Reading an antibody interface on a Bradyrhizobium DUF6869 protein

A loop tryptophan marks the site on this target, a DUF6869 domain-containing protein from Bradyrhizobium. Most of the remaining site is helical. The binder is an antibody Fv, and its structures and binding outcomes are all computed, with nothing measured by experiment.

Target sequence: MTNRHDLARAWIDYHRLPQREANAHPLFSAWETLDALVRDQPEAAWPIIRDLWALDPSDRMLALIAAGPVEDLLCQHGADFIGRIEQLARQEPVVRKMLGAVWGQSRMADDVWRRLKAVAGPSF

Starting design: VH: QVQLVQSGAEVKKPGASVKVSCKAFGYIFTHYAIHWVRQAPGQGLEWVGWIDPKNGKTNYAQKFQGRVTMTRDTSISTAYMELSRLRSDDTAVYYCARDTSFLLASAIWGQGTMVTVSS VL: DIQMTQSPSSVSASVGDRVTIACRASESVLYRLNWYQQRPGKAPQLLIYAAYILYSGVPSRFSGSGSGTDFTLTINSLQPEDFATYYCQQENRDPETFGGGTKLEIK

Folding the sequences together gives this model.
Amino acid sequence: MTNRHDLARAWIDYHRLPQREANAHPLFSAWETLDALVRDQPEAAWPIIRDLWALDPSDRMLALIAAGPVEDLLCQHGADFIGRIEQLARQEPVVRKMLGAVWGQSRMADDVWRRLKAVAGPSF
Amino acid sequence: QVQLVQSGAEVKKPGASVKVSCKAFGYIFTHYAIHWVRQAPGQGLEWVGWIDPKNGKTNYAQKFQGRVTMTRDTSISTAYMELSRLRSDDTAVYYCARDTSFLLASAIWGQGTMVTVSS
Amino acid sequence: DIQMTQSPSSVSASVGDRVTIACRASESVLYRLNWYQQRPGKAPQLLIYAAYILYSGVPSRFSGSGSGTDFTLTINSLQPEDFATYYCQQENRDPETFGGGTKLEIK
Repeated sequence: MTNRHDLARAWIDYHRLPQREANAHPLFSAWETLDALVRDQPEAAWPIIRDLWALDPSDRMLALIAAGPVEDLLCQHGADFIGRIEQLARQEPVVRKMLGAVWGQSRMADDVWRRLKAVAGPSF
Repeated sequence: QVQLVQSGAEVKKPGASVKVSCKAFGYIFTHYAIHWVRQAPGQGLEWVGWIDPKNGKTNYAQKFQGRVTMTRDTSISTAYMELSRLRSDDTAVYYCARDTSFLLASAIWGQGTMVTVSS
Repeated sequence: DIQMTQSPSSVSASVGDRVTIACRASESVLYRLNWYQQRPGKAPQLLIYAAYILYSGVPSRFSGSGSGTDFTLTINSLQPEDFATYYCQQENRDPETFGGGTKLEIK
């Protein structure tokens, strides 16, 4: 994966695979790559994460995006990204909906969790 | 390779305390929470709590509140669980497990530490 | 606390059978439901996370389904290595809680 849009598409495609095909699939590398970016290079991860819900805003995929890369970003780098999350939530209904599936209260800084909760839509 | 290695088996008398260690290898220790889960002989899994190694924040199941203390030493990448005022029904295998970075599933488990409480 | 109820508590089956194990949460856990396999004397091993997603290296004969409160684990065409105890676990809220387990035994 050499293009950031290609990585976002591959991540989505991996999570659309039938369960019987997922567990050793070559697309698993997209999951590993994004996971490492969120942990180690969150500024590089940020535009990729935003592409995810644009590519597939289905309820199931929003829940996976929320529970995976978005929750990890906020738990690990919340102070740096919560303001951007708030701005997107004010402008994009899909972001507000997706944030309703984020958890991790006990792992986030209290301030980050409080601000997330204030902008998130209802759980779905 | 990523792994968690726990301290050896312990035999304790009622009223004593036990401290189990869990040393992390192959990843940055402060990046992921460590969960503690126990299993009494022939029984199911019971969550004890977690510790965030970055800042030392903990959360304990209510059943263990007041008897359990979870700590860590980041200089040696090691988490600890201490359980005090032991009773015979604390006899169990105690596991540490690391969150995954995805969806918080516990994919990496220590080998378990048998703690036997008997008079 | 969210109570997780597994059924059945045990099942006897033969190699090649299809087995379905149910897990019910006392309140919604969304998709934050994991399945673990535990062989005697070993630590639990993650099979499925996010209700549906097979963990890396897990055989495709395992599958998960459900959301909210009702979940199932299905094992198609049982193999000898599948005889173990299976646990569901919710991660939606602390305290994380496990189902009581389902012991799968050879018939």

Numbering is sequential along each chain. Binder residues are labelled heavy-chain or light-chain, and all others belong to the target. At the start, light-chain Arg32 lies against the loop tryptophan, Trp103, and forms a salt bridge with Glu71, while CDR-H3 rests on the helices. Each variant is built on the running best and compared with it.

Q: What does light-chain L30M + Y52Q + R93N do?

A: It is predicted to bind worse. The original residues meet Ala101 and Phe124, Gln19, and Trp103, respectively. The variant cannot be placed reliably, so contacts single out no swap.

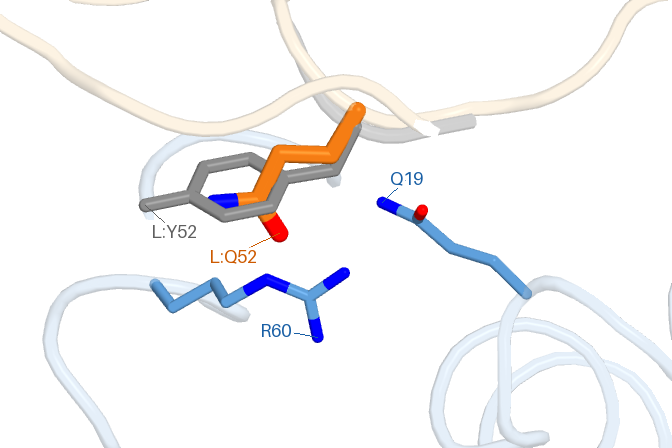
Light-chain Y52Q, laid onto the earlier pose, with the old side chain gray, the new one orange, and target Gln19 and Arg60 blue. These views use one predicted model apiece and draw its polar contacts as dashes; the description keeps to bonds found in a majority of the models.

Q: How does heavy-chain L104F fare?

A: Predicted affinity is lower. The CDR-H3 leucine lies against Arg107. A larger, rigid ring may fit poorly there, though the new pose is too uncertain to tell.

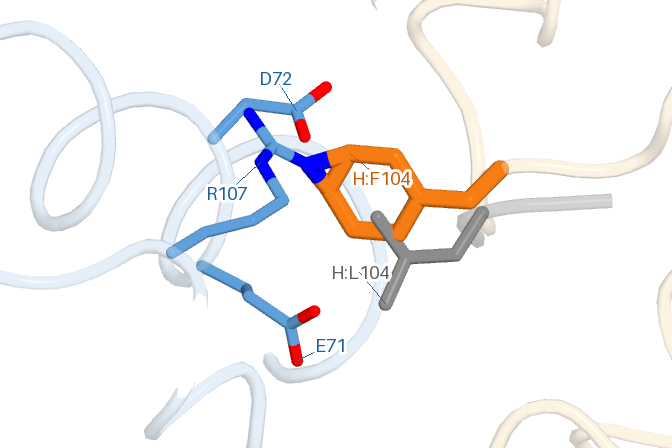
Heavy-chain L104F with target Glu71, Asp72 and Arg107.

Q: What about heavy-chain Y32F?

A: By the model, it is less likely to bind. This CDR-H1 tyrosine only grazes Arg39, and the variant has no dependable pose, leaving the cost of removing the hydroxyl unexplained.

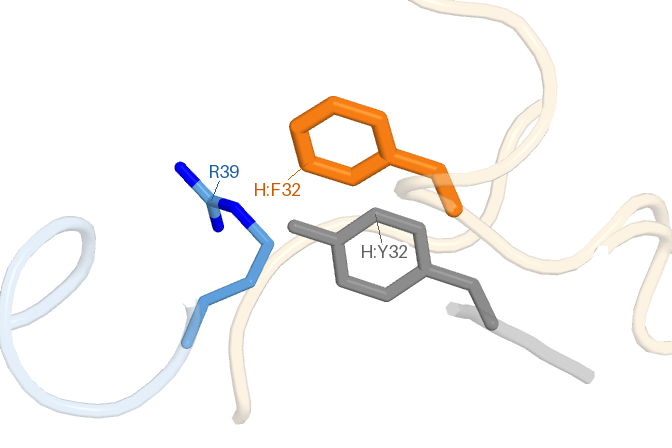
Heavy-chain Y32F with target Arg39.

Q: What follows from heavy-chain L103Y?

A: Predicted affinity is far higher, and this becomes the running best. In CDR-H3, leucine touches Ala67. Tyrosine keeps that contact, reaches Trp31, Leu64 and Gly68, and hydrogen-bonds to His15. Neighbouring heavy-chain Phe102 gains Leu34, Asp35 and Asp72. The ring probably fills a largely nonpolar space among the helices while its hydroxyl finds a polar partner.

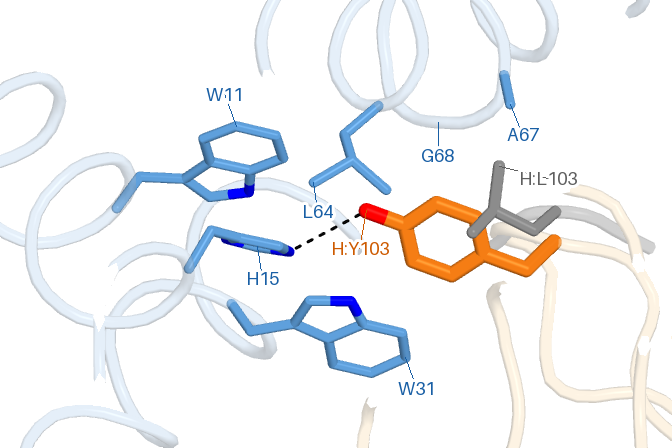
Heavy-chain L103Y with target His15, Trp31, Leu64, Ala67 and Gly68.

Q: How does light-chain R93P compare?

A: It is predicted to bind better and is carried forward. Arginine rests on Trp103, whereas proline meets Arg107. Light-chain Asp94 now sits against Ser106 and adds a hydrogen bond to its backbone. Proline's restricted backbone may shape CDR-L3 to suit this stretch of the target.

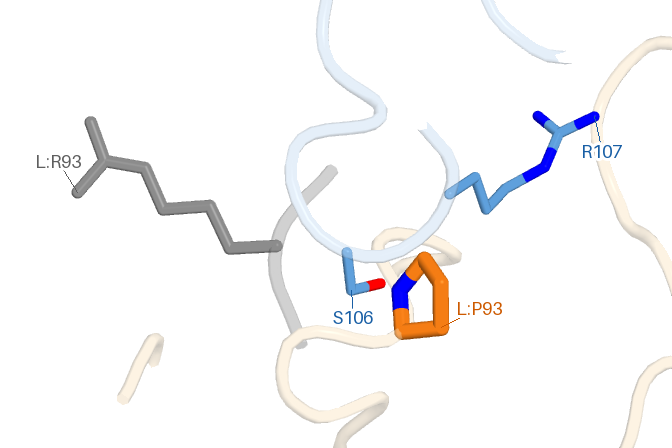
Light-chain R93P, the old binder laid onto the new pose, with target Ser106 and Arg107.

Q: And light-chain P93E?

A: The model makes it far less likely to bind. Glutamate trades Arg107 for Trp103, and light-chain Asp94 loses its added Ser106 contacts. Light-chain Asn92 exchanges packing against Trp103 for a backbone hydrogen bond. This reversal fits a shaping role for proline.

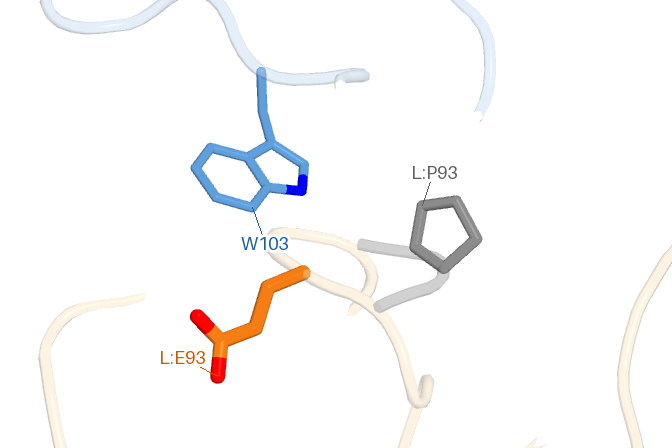
Light-chain P93E, the old binder laid onto the new pose, with target Trp103.

Q: What does heavy-chain W50S + light-chain Y52D + light-chain N92L do?

A: Predicted affinity is lower. Serine gives up the tryptophan's contact with Arg107. Aspartate forms a salt bridge with Arg60 but loses His15 and Leu64, while leucine stays against Trp103. Light-chain Asp94 also loses its bond to the Ser106 backbone. Any of these changes could contribute.

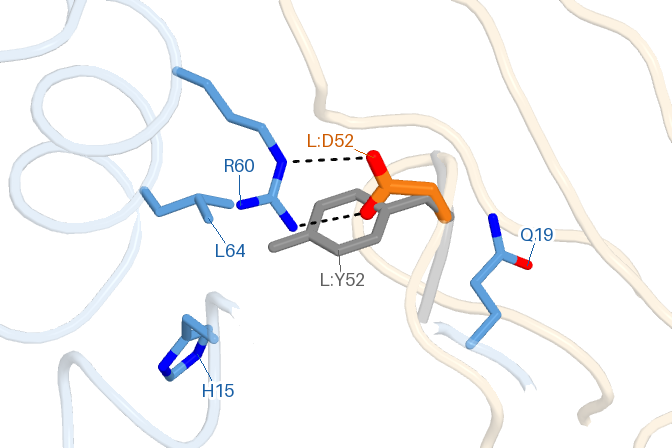
Light-chain Y52D with target His15, Gln19, Arg60 and Leu64.

Q: How does light-chain Y31R fare?

A: It is predicted to bind far worse. The CDR-L1 tyrosine lies across Arg60, Ala63 and Leu64. Replacing that ring with a positive charge near Arg60 could cause repulsion, but there is no trustworthy pose to check.

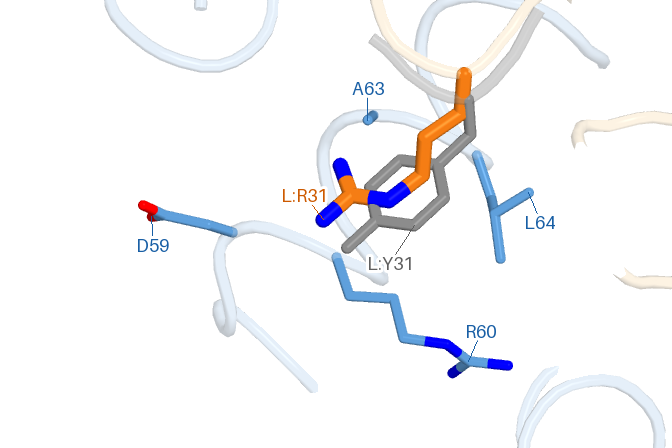
Light-chain Y31R with target Asp59, Arg60, Ala63 and Leu64.

Q: What about light-chain D94S?

A: Binding is less likely, by the model. Aspartate hydrogen-bonds to both the backbone and side chain of Ser106, which the new serine merely brushes. The shorter, neutral side chain probably cannot replace the carboxylate's bonds.

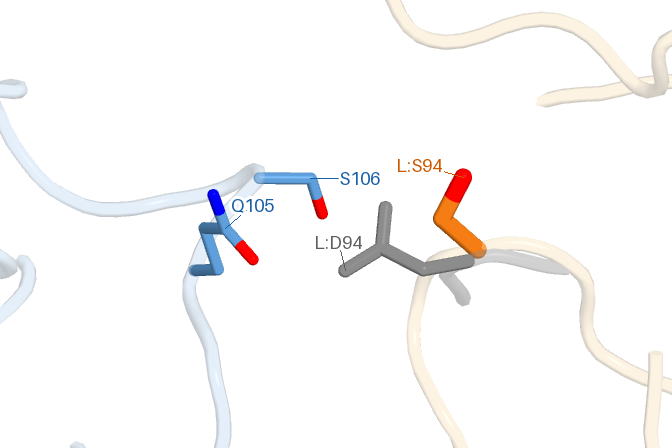
Light-chain D94S with target Gln105 and Ser106.

Q: What follows from heavy-chain Y32H + heavy-chain Y103V + light-chain R32D?

A: Predicted affinity is far lower. Valine lacks the ring and hydroxyl that reach Trp31 and His15, and aspartate puts a negative charge where arginine pairs with Glu71. Histidine replaces a tyrosine that only skims Asp35. With the pose uncertain and the swaps combined, the loss cannot be apportioned.

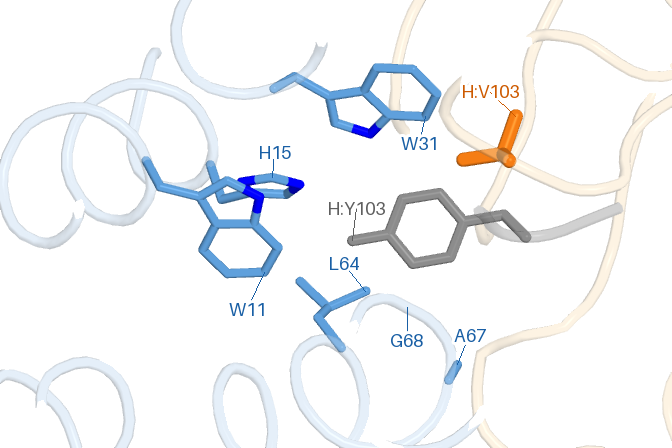
Heavy-chain Y103V, laid onto the earlier pose, with target His15, Trp31, Leu64 and Ala67.

Q: How does light-chain Y52S compare?

A: Predicted affinity is about the same, so the running best stands. The CDR-L2 tyrosine hydrogen-bonds with His15, Gln19 and Arg60 and touches Leu64, whereas serine just grazes Arg60. Nearby contacts with Asn23 also go. These interactions apparently bring little net benefit.

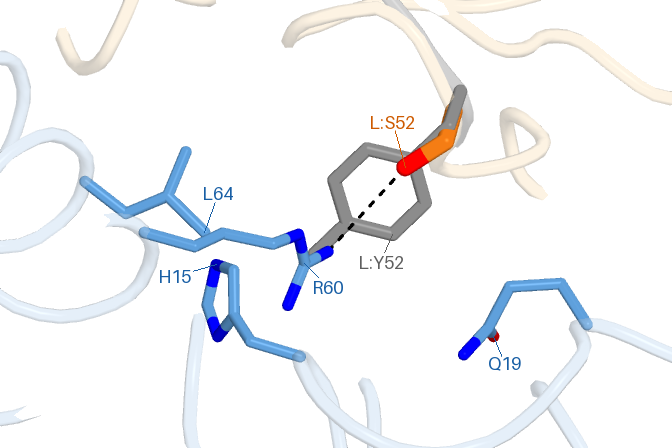
Light-chain Y52S with target His15, Gln19, Arg60 and Leu64.

Q: What does heavy-chain K57E + light-chain Y52M + light-chain Q90Y do?

A: This variant is predicted to bind far worse. Glutamate loses the lysine's hydrogen bond to the Ser106 backbone. Methionine keeps Gln19 and Arg60 but drops His15 and Leu64, and the new tyrosine presses on Trp103, which glutamine hardly reaches. Since light-chain position 52 tolerates serine, the other swaps are likelier causes, though neither is isolated.

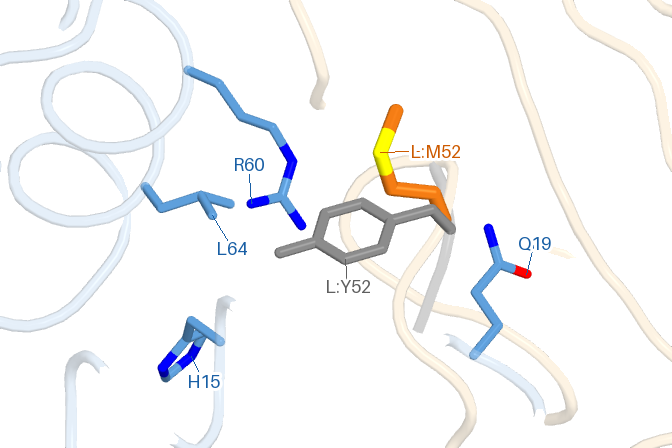
Light-chain Y52M with target His15, Gln19, Arg60 and Leu64.

Q: How does heavy-chain A33Y + light-chain E91S + light-chain P95A fare?

A: It is far more likely to bind, by the model, and all three swaps join the running best. Where the CDR-H1 alanine makes no lasting contact, tyrosine lies against Arg107 and hydrogen-bonds to it, a natural pairing of an aromatic ring with arginine. Neither light-chain position steadily touches the target before or after, but both could influence CDR-L3's shape, so the credit belongs to the set.

Elsewhere, heavy-chain Lys57 moves from Ser106 to Arg107, light-chain Tyr49 bonds to Tyr14, and light-chain Pro93 gains Gly104. Light-chain Tyr52 loses its hydrogen bond to Arg60.

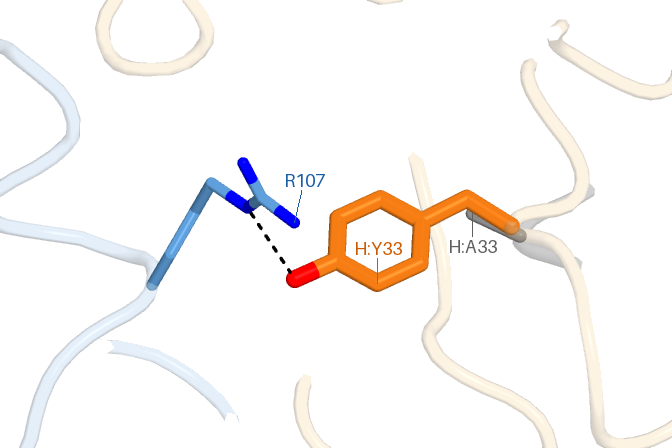
Heavy-chain A33Y with target Arg107.

Q: What about light-chain P93Y?

A: It is predicted to bind worse. Proline meets Gly104 and Arg107 and bonds through its backbone to Ser106. Tyrosine instead settles on Trp103, like arginine and glutamate before it, again suggesting that proline sets a more suitable loop shape.

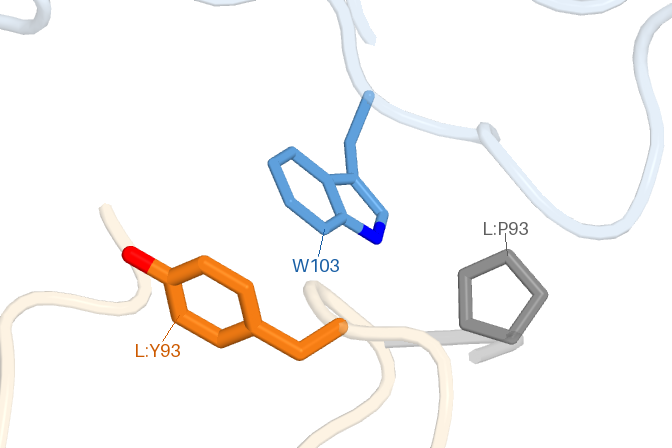
Light-chain P93Y, the old binder laid onto the new pose, with target Trp103.

Q: And heavy-chain K57R?

A: The model finds it about as likely to bind, and lysine stays. Both long, positive side chains reach from CDR-H2 to Arg107, so they appear interchangeable here.

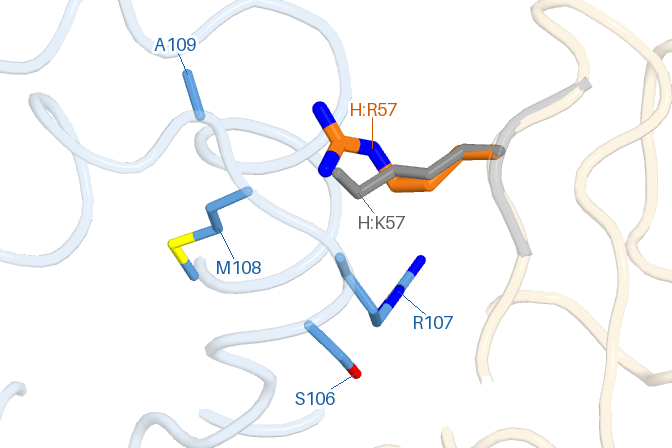
Heavy-chain K57R with target Ser106, Arg107, Met108 and Ala109.

Q: How does light-chain Y52L compare?

A: Predicted affinity is essentially unchanged, and tyrosine stays. Leucine still touches Arg60 but loses Leu64 and the hydrogen bonds with His15 and Gln19. As with serine, those contacts seem dispensable.

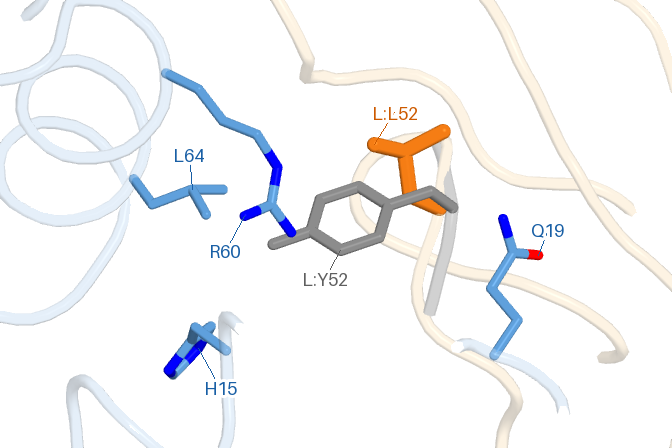
Light-chain Y52L with target His15, Gln19, Arg60 and Leu64.

The overall best carries heavy-chain A33Y + L103Y and light-chain E91S + R93P + P95A. It is predicted to bind far better than the start, with a confidently modelled interface.

Final design: VH: QVQLVQSGAEVKKPGASVKVSCKAFGYIFTHYYIHWVRQAPGQGLEWVGWIDPKNGKTNYAQKFQGRVTMTRDTSISTAYMELSRLRSDDTAVYYCARDTSFYLASAIWGQGTMVTVSS VL: DIQMTQSPSSVSASVGDRVTIACRASESVLYRLNWYQQRPGKAPQLLIYAAYILYSGVPSRFSGSGSGTDFTLTINSLQPEDFATYYCQQSNPDAETFGGGTKLEIK

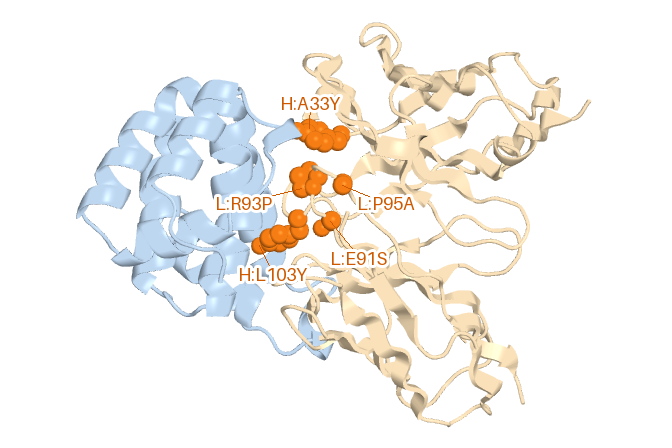
The final complex, target pale blue and binder pale orange, with side chains that differ from the start as orange spheres.

Along the target's helices, the predictions favor tyrosine at heavy-chain 103, its ring against Trp31 and Leu64 and its hydroxyl at His15, beside heavy-chain Phe102. They prefer tyrosine over arginine at light-chain 31, near Arg60. Light-chain Arg32 links Glu71 and Trp103 and looks worth keeping, though it is never varied alone.

Around Ser106 and Arg107, they favor rigid light-chain Pro93, the carboxylate of light-chain Asp94, and aromatic heavy-chain Tyr33 together with small light-chain Ser91 and Ala95. Heavy-chain 57 accepts lysine or arginine, and light-chain 52 tolerates serine or leucine. The predictions argue against glutamate, arginine or tyrosine at light-chain 93, serine at light-chain 94, and phenylalanine at heavy-chain 32 or 104.